The target is transcription antitermination protein NusB from an Alphaproteobacteria bacterium.

Target sequence: MTTPGASEAALLGARGMARLCAVQALYQIEISGANFRPVIDEFIGFRMGGEIDEGSEDRADPDFFRDVVSGVDARDAEIAEAVETALVEGWSYTRLDTTLRQILRAATYELIARIDVPARVVINEYIELTAAFFEGPEPGFVNAVLDRLGRVYRSGEMMNLNDVPAGSSQT

Starting nanobody, numbered sequentially along the chain: EVKLVESGGGLVQPGGSLRLSCAASGSTSDIFMMGWYRQTPGKQRDLVADILYSGSTEYGDSVKGRFTISRDNTKNTVYLQMNSLKPEDTAVYYCYGVYGDLTEYWGQGTQVTVSS

Modelled complex:
Amino acid sequence: MTTPGASEAALLGARGMARLCAVQALYQIEISGANFRPVIDEFIGFRMGGEIDEGSEDRADPDFFRDVVSGVDARDAEIAEAVETALVEGWSYTRLDTTLRQILRAATYELIARIDVPARVVINEYIELTAAFFEGPEPGFVNAVLDRLGRVYRSGEMMNLNDVPAGSSQT
Amino acid sequence: EVKLVESGGGLVQPGGSLRLSCAASGSTSDIFMMGWYRQTPGKQRDLVADILYSGSTEYGDSVKGRFTISRDNTKNTVYLQMNSLKPEDTAVYYCYGVYGDLTEYWGQGTQVTVSS
Repeated sequence: MTTPGASEAALLGARGMARLCAVQALYQIEISGANFRPVIDEFIGFRMGGEIDEGSEDRADPDFFRDVVSGVDARDAEIAEAVETALVEGWSYTRLDTTLRQILRAATYELIARIDVPARVVINEYIELTAAFFEGPEPGFVNAVLDRLGRVYRSGEMMNLNDVPAGSSQT
Repeated sequence: EVKLVESGGGLVQPGGSLRLSCAASGSTSDIFMMGWYRQTPGKQRDLVADILYSGSTEYGDSVKGRFTISRDNTKNTVYLQMNSLKPEDTAVYYCYGVYGDLTEYWGQGTQVTVSS
């Protein structure tokens, strides 16, 4: 039986860093209009190993990063429709801050396609990521939108959230 | 309990200016979006302007170039500077806010009358 602390902490750090990198890559794709494949290659080759403000134990998981960025691209229309439906009536998600929009897009992809990650974990990780970029109401906004989306895409998990003790999640 | 409190309405001549303000009373939470709608009798409320916490703005077509929305995030207060007022701007102006949890609040309204 492997000791859970160090190895599992490294994996959680690696996916957390992959999420940060994914948001940054999606931002770059939107601002520059670049194809997502060269941007993925640039991040994996040059940015994920050296430019992140954390040690080698927190290196981003490259397979997870690649999946999120390419998955958002592949499901762009589905994700846009989902996010706009979860917003206040009449709002376009394109009006949101560009970084905030990429956070919602990446999180929505994970809620749709990454069933290996519990919905509560996805939501909490992207709230924390939002708090790293914004000091205003944005983390609460992300929480409200992702809660709505989780109830659509992860309804079984979301119906039982109040029944799950804090800390019983092991992902 | 959260309330949105408008001020600055009144009577003004055509071509004149008014500045409306709206403050969130009893709130300690930052508000994601604040703005103004207006309503004339027998019609639905129309967007005048809104502003996100980030400073991003949107305006109704009939007021672009004449009205300017701004906000002070430290006070949870939004302002509407209305210049070059016309009789058709006469309406009740309602403050509107959307909080981070997507809860929506409306003010009680303030009358603006543009008449010679």

All structures and binding outcomes here are computed, not measured.

## Candidate 1: position 102

L102->T is predicted to impair binding severely. In the starting design, this CDR3 leucine rests against target helix residues F141, A144 and R148. With threonine, the model cannot place the binder reliably. A shorter, more polar side chain probably fails to cover this largely nonpolar surface.

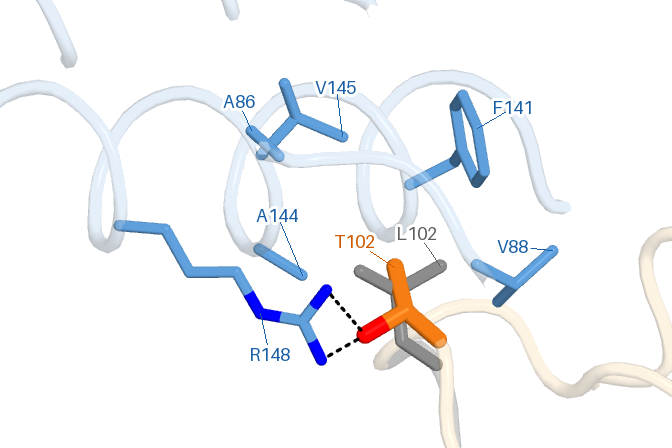
L102->T near target F141, A144 and R148, with the old side chain gray, the new one orange and target residues blue. The close-ups each come from a single predicted structure, whose polar contacts are dashed; some don't hold up in repeat predictions, and the text doesn't count them.

## Candidate 2: position 32

With F32->D, predicted affinity is far lower than for the starting design. The CDR1 phenylalanine sits among target W91, L96, L100, P137 and F141. Aspartate yields no dependable complex, plausibly because burying a charge in this hydrophobic pocket is costly.

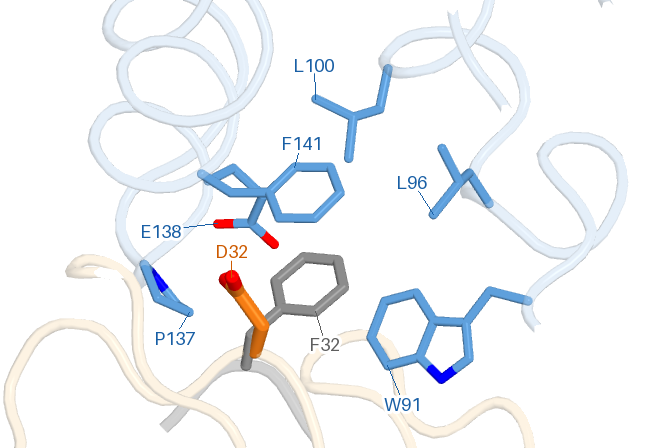
F32->D laid onto the earlier design's pose, among target W91, L96, L100 and F141.

## Candidate 3: position 32

F32->M makes the nanobody much less likely to bind, by the model. Methionine is hydrophobic, yet the binder's position becomes uncertain. This suggests that a flexible chain cannot replace a flat ring beside target W91 and F141.

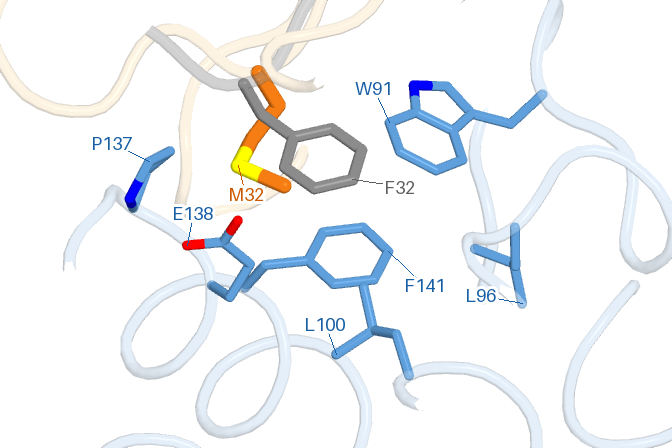
F32->M with target W91, L96, L100 and F141.

## Candidate 4: position 53

Y53->G lowers predicted affinity sharply. The CDR2 tyrosine lies against target loop residues G136 and P137, and without it no clear binding mode emerges. Glycine removes the side chain entirely and may also loosen CDR2.

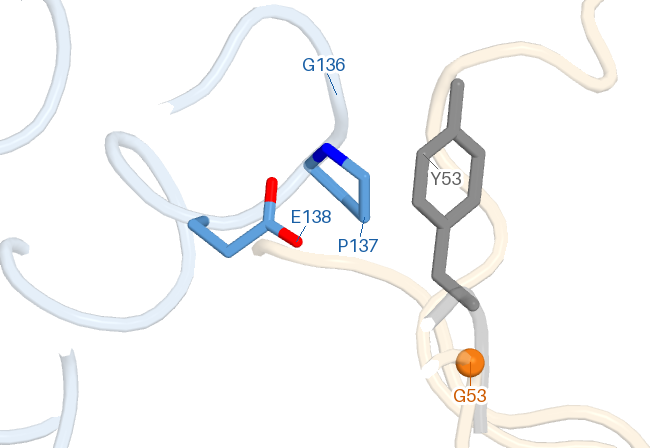
Y53->G beside target G136, P137 and E138.

## Candidate 5: position 52

L52->F is predicted to impair binding greatly. The binder's leucine leans on target R95, whereas the phenylalanine variant has no trustworthy placement. A bulky, rigid ring may fit poorly here.

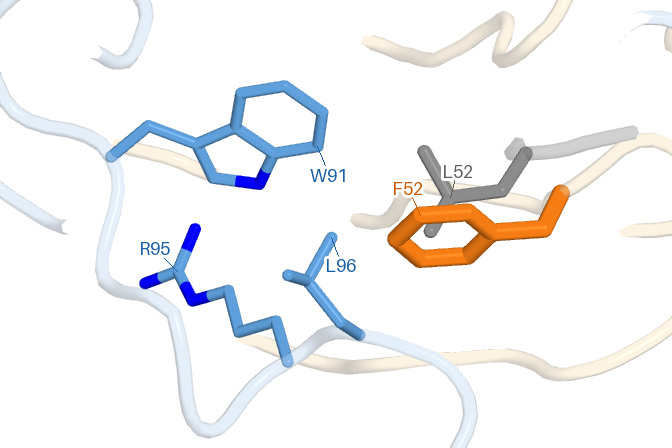
L52->F near target W91, R95 and L96.

## Candidate 6: position 53

For Y53->S, predicted affinity is lower than for the starting design. Serine still touches target P137 but gives up G136, and binder S56 loses its backbone hydrogen bond to target R95. The penalty is milder than with glycine, consistent with a small side chain doing part of the ring's job.

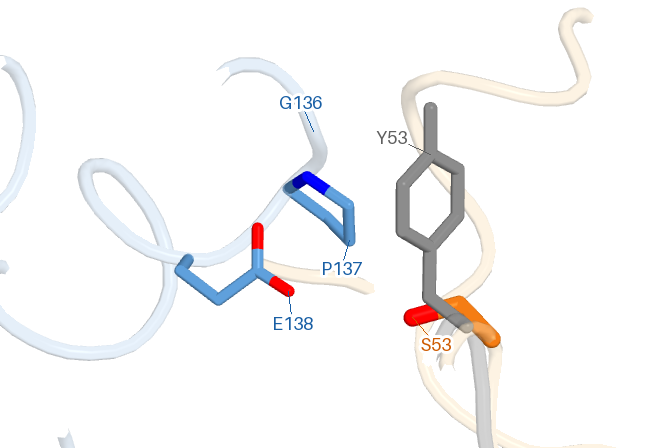
Y53->S next to target G136, P137 and E138.

## Candidate 7: position 32

F32->L leaves the design far less likely to bind, by the model. No reliable complex shows whether leucine reaches the pocket around target W91 and F141. Since methionine fares similarly, the pocket appears to need aromatic size and shape as well as hydrophobicity.

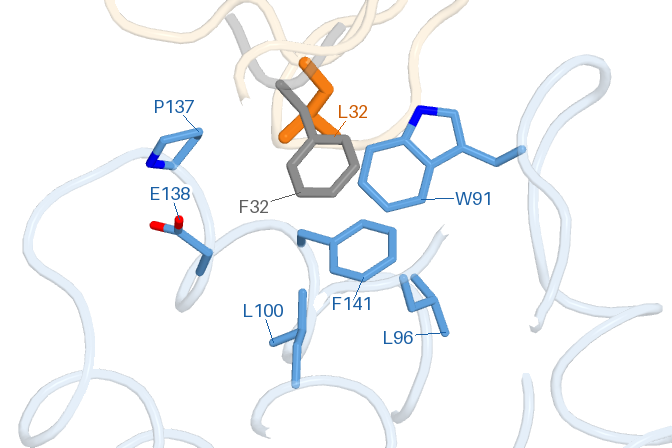
F32->L among target W91, L96, L100 and F141.

## Candidate 8: position 98

V98->W is predicted to impair binding, so the starting design remains the best design so far. This CDR3 valine nestles against target V88 and W91. Tryptophan leaves the binding geometry unresolved and is probably too large for the space.

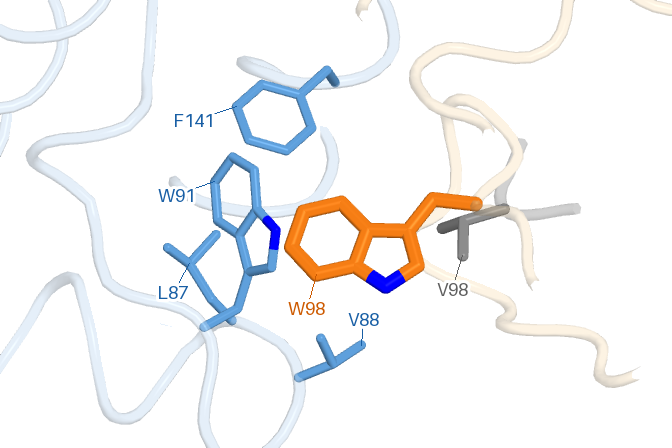
V98->W near target V88, W91 and F141.

## Candidate 9: position 100

G100->A is predicted to improve binding greatly and is carried forward. The CDR3 glycine makes a backbone-to-backbone hydrogen bond with target F141, while alanine rests against target G140. In CDR2, binder S54 and S56 gain hydrogen bonds to target D97 and R95, respectively. The added methyl group may fill a small gap over the helix and stiffen CDR3.

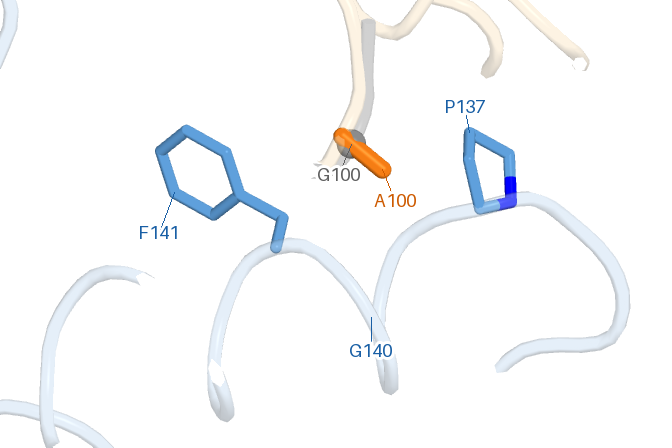
G100->A beside target P137, G140 and F141.

## Candidate 10: position 102

With L102->Y, predicted affinity is far lower than for the best design so far. Leucine now covers target F141, A144, V145 and R148, but the tyrosine variant cannot be positioned with confidence. Together with the threonine result, this points to a site suited to a medium-sized aliphatic side chain.

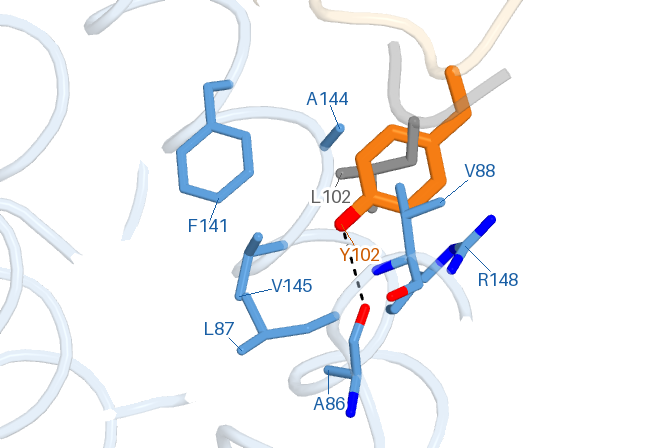
L102->Y with target F141, A144, V145 and R148.

## Candidate 11: position 31

I31->V makes the design less likely to bind, by the model. Either side chain only grazes target P137. Binder L52 gains contact with target W91, but binder D30 leaves target P137 and binder S54 loses its hydrogen bond to target D97. The effect seems indirect, perhaps arising from the shape of CDR1.

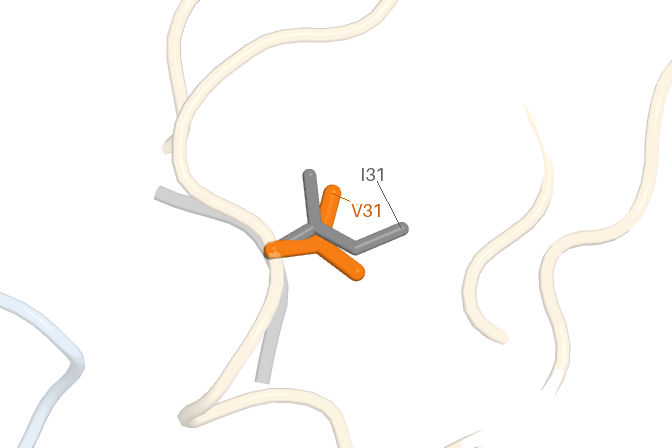
I31->V, with no target residue close enough to draw.

## Candidate 12: positions 57 and 100

T57->N + A100->G lowers predicted affinity. Binder position 57 scarcely meets target R95 before or after. At position 100, glycine trades alanine's contact with target G140 for the earlier backbone hydrogen bond to F141. Candidate 9 makes this reversal the likely cause, though the effect of asparagine alone is untested.

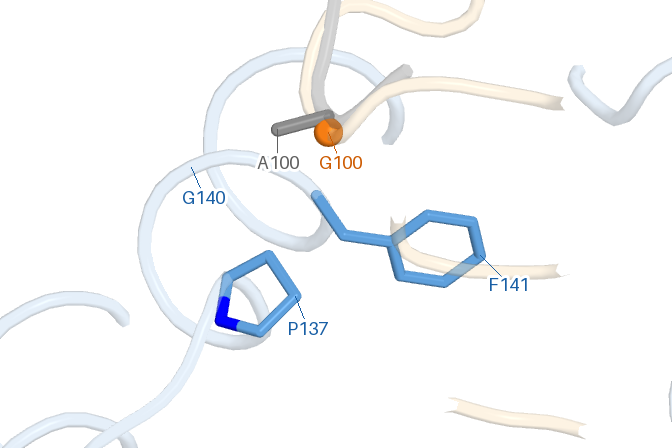
A100->G near target P137, G140 and F141.

## Candidate 13: positions 32 and 52

F32->V + L52->Y is predicted to impair binding heavily. Valine keeps target P137 and F141 but loses W91, L96 and L100. Tyrosine takes over those residues, touches D97, and hydrogen-bonds to W91 and the backbone of R95 and D97.

Elsewhere, binder Y37 and L47 reach target R95, and binder S54 swaps its hydrogen bond to target D97 for contact with F134. Binder D30 leaves target P137, and binder S56 loses its backbone bond to R95. The new contacts apparently cannot make up for the missing phenylalanine, although neither substitution is tested alone.

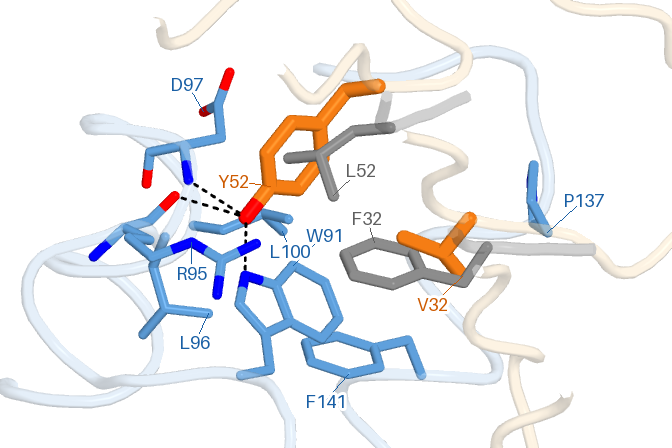
F32->V + L52->Y among target W91, R95, L96, D97 and F141.

## Candidate 14: positions 52 and 58

With L52->E + E58->N, predicted affinity is higher, and both substitutions join A100 in the best design so far. Binder position 52 shifts from target R95 and L96 to W91 and D97, hydrogen-bonding to the D97 backbone despite the nearby like charge. Binder position 58 stays against target R95 but exchanges its salt bridge for a hydrogen bond to the arginine's backbone.

Binder Y37 gains hydrogen bonds to target R95 and the G90 backbone, and binder F32 trades target L96 for E138. Binder S54 loses its bond to D97, and S56 its backbone bond to R95. The rearranged polar network may suit this target loop better, but neither substitution can be credited separately.

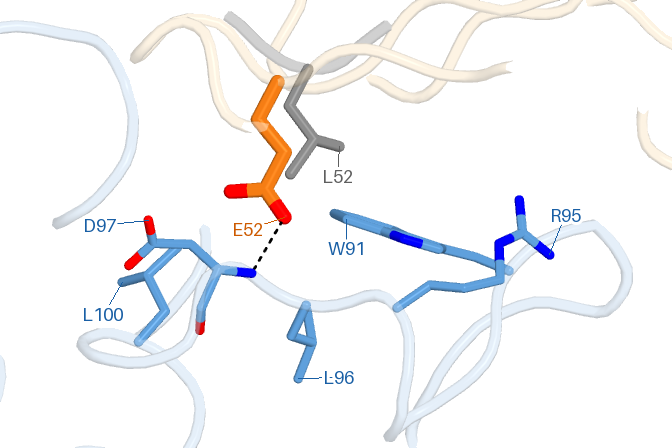
L52->E beside target W91, R95, L96 and D97.

## Candidate 15: position 30

D30->M leaves the nanobody much less likely to bind, by the model. Methionine keeps aspartate's contact with target P137 and adds G136. However, binder Y96 loses its packing and hydrogen bond at target G90, and binder A100 parts from target F141. The local gain in CDR1 may come at the expense of how CDR3 is seated.

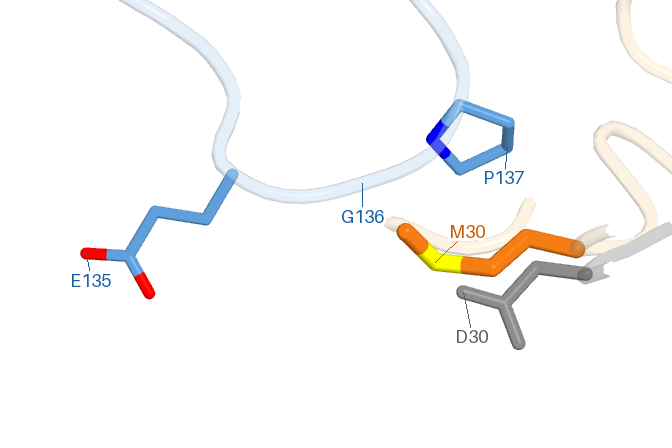
D30->M near target E135, G136 and P137.

## Candidate 16: position 99

Y99->T is predicted to improve binding and is kept. Neither residue touches the target consistently, so direct contacts do not explain the result. Binder F32 and E52 now meet target L96, and binder Y96 hydrogen-bonds to target W91. Meanwhile, binder D30 and F32 leave target P137, and binder Y37 loses its bond to target G90. The smaller side chain may let the loops settle differently.

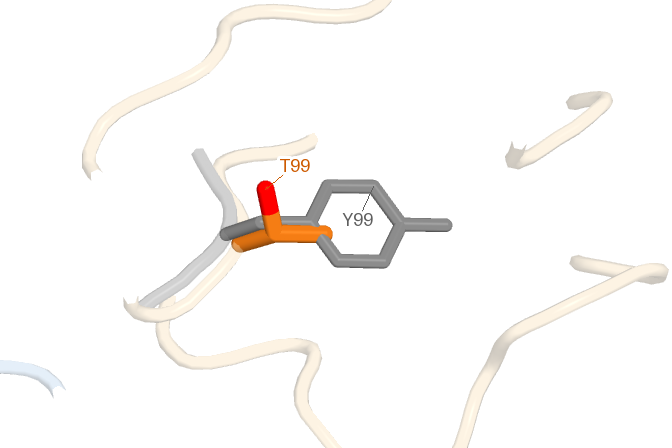
Y99->T, with no target residue near enough to be shown.

## What the predictions favor

Candidate 16 is the best design overall, carrying L52->E + E58->N + Y99->T + G100->A. Its predicted affinity is far higher than that of the starting design, and its interface is modelled with confidence.

Final sequence: EVKLVESGGGLVQPGGSLRLSCAASGSTSDIFMMGWYRQTPGKQRDLVADIEYSGSTNYGDSVKGRFTISRDNTKNTVYLQMNSLKPEDTAVYYCYGVTADLTEYWGQGTQVTVSS

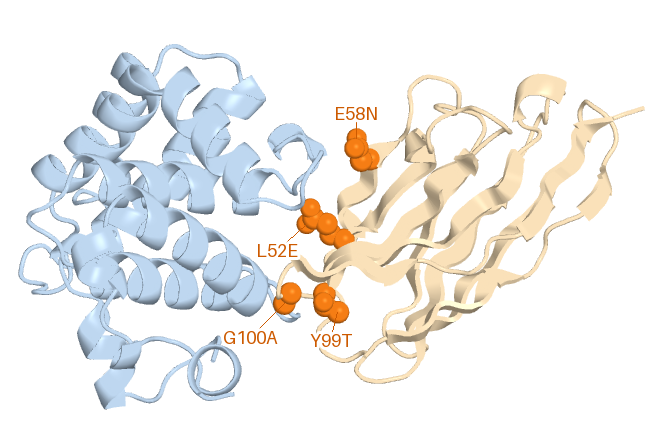
The whole final complex, with the target pale blue, the binder pale orange and side chains that differ from the start as orange spheres.

Against NusB, the predictions favor a closely fitted hydrophobic core. Binder position 32 needs phenylalanine in the pocket formed by target W91, L96, L100 and F141. Position 102 suits leucine across target F141, A144, V145 and R148. Around these, the model prefers alanine at 100 against target G140, a compact valine at 98 against target W91, and tyrosine at 53 over target G136 and P137.

Beside this core, the predictions favor polar partners for target R95 and D97. Binder D50 forms a salt bridge with R95, and binder Y37 hydrogen-bonds to it. Binder E52 and N58, supported only as a pair, engage the D97 backbone and R95, respectively. Positions with little direct contact also count: threonine is preferred to tyrosine at 99, and isoleucine to valine at 31.

The predictions argue against charged or aliphatic replacements at 32, small residues at 53, threonine or tyrosine at 102, and methionine at 30. Aromatic bulk at 52 or 98 also looks unfavorable. Extra contacts at one position are a poor guide when contacts elsewhere are lost.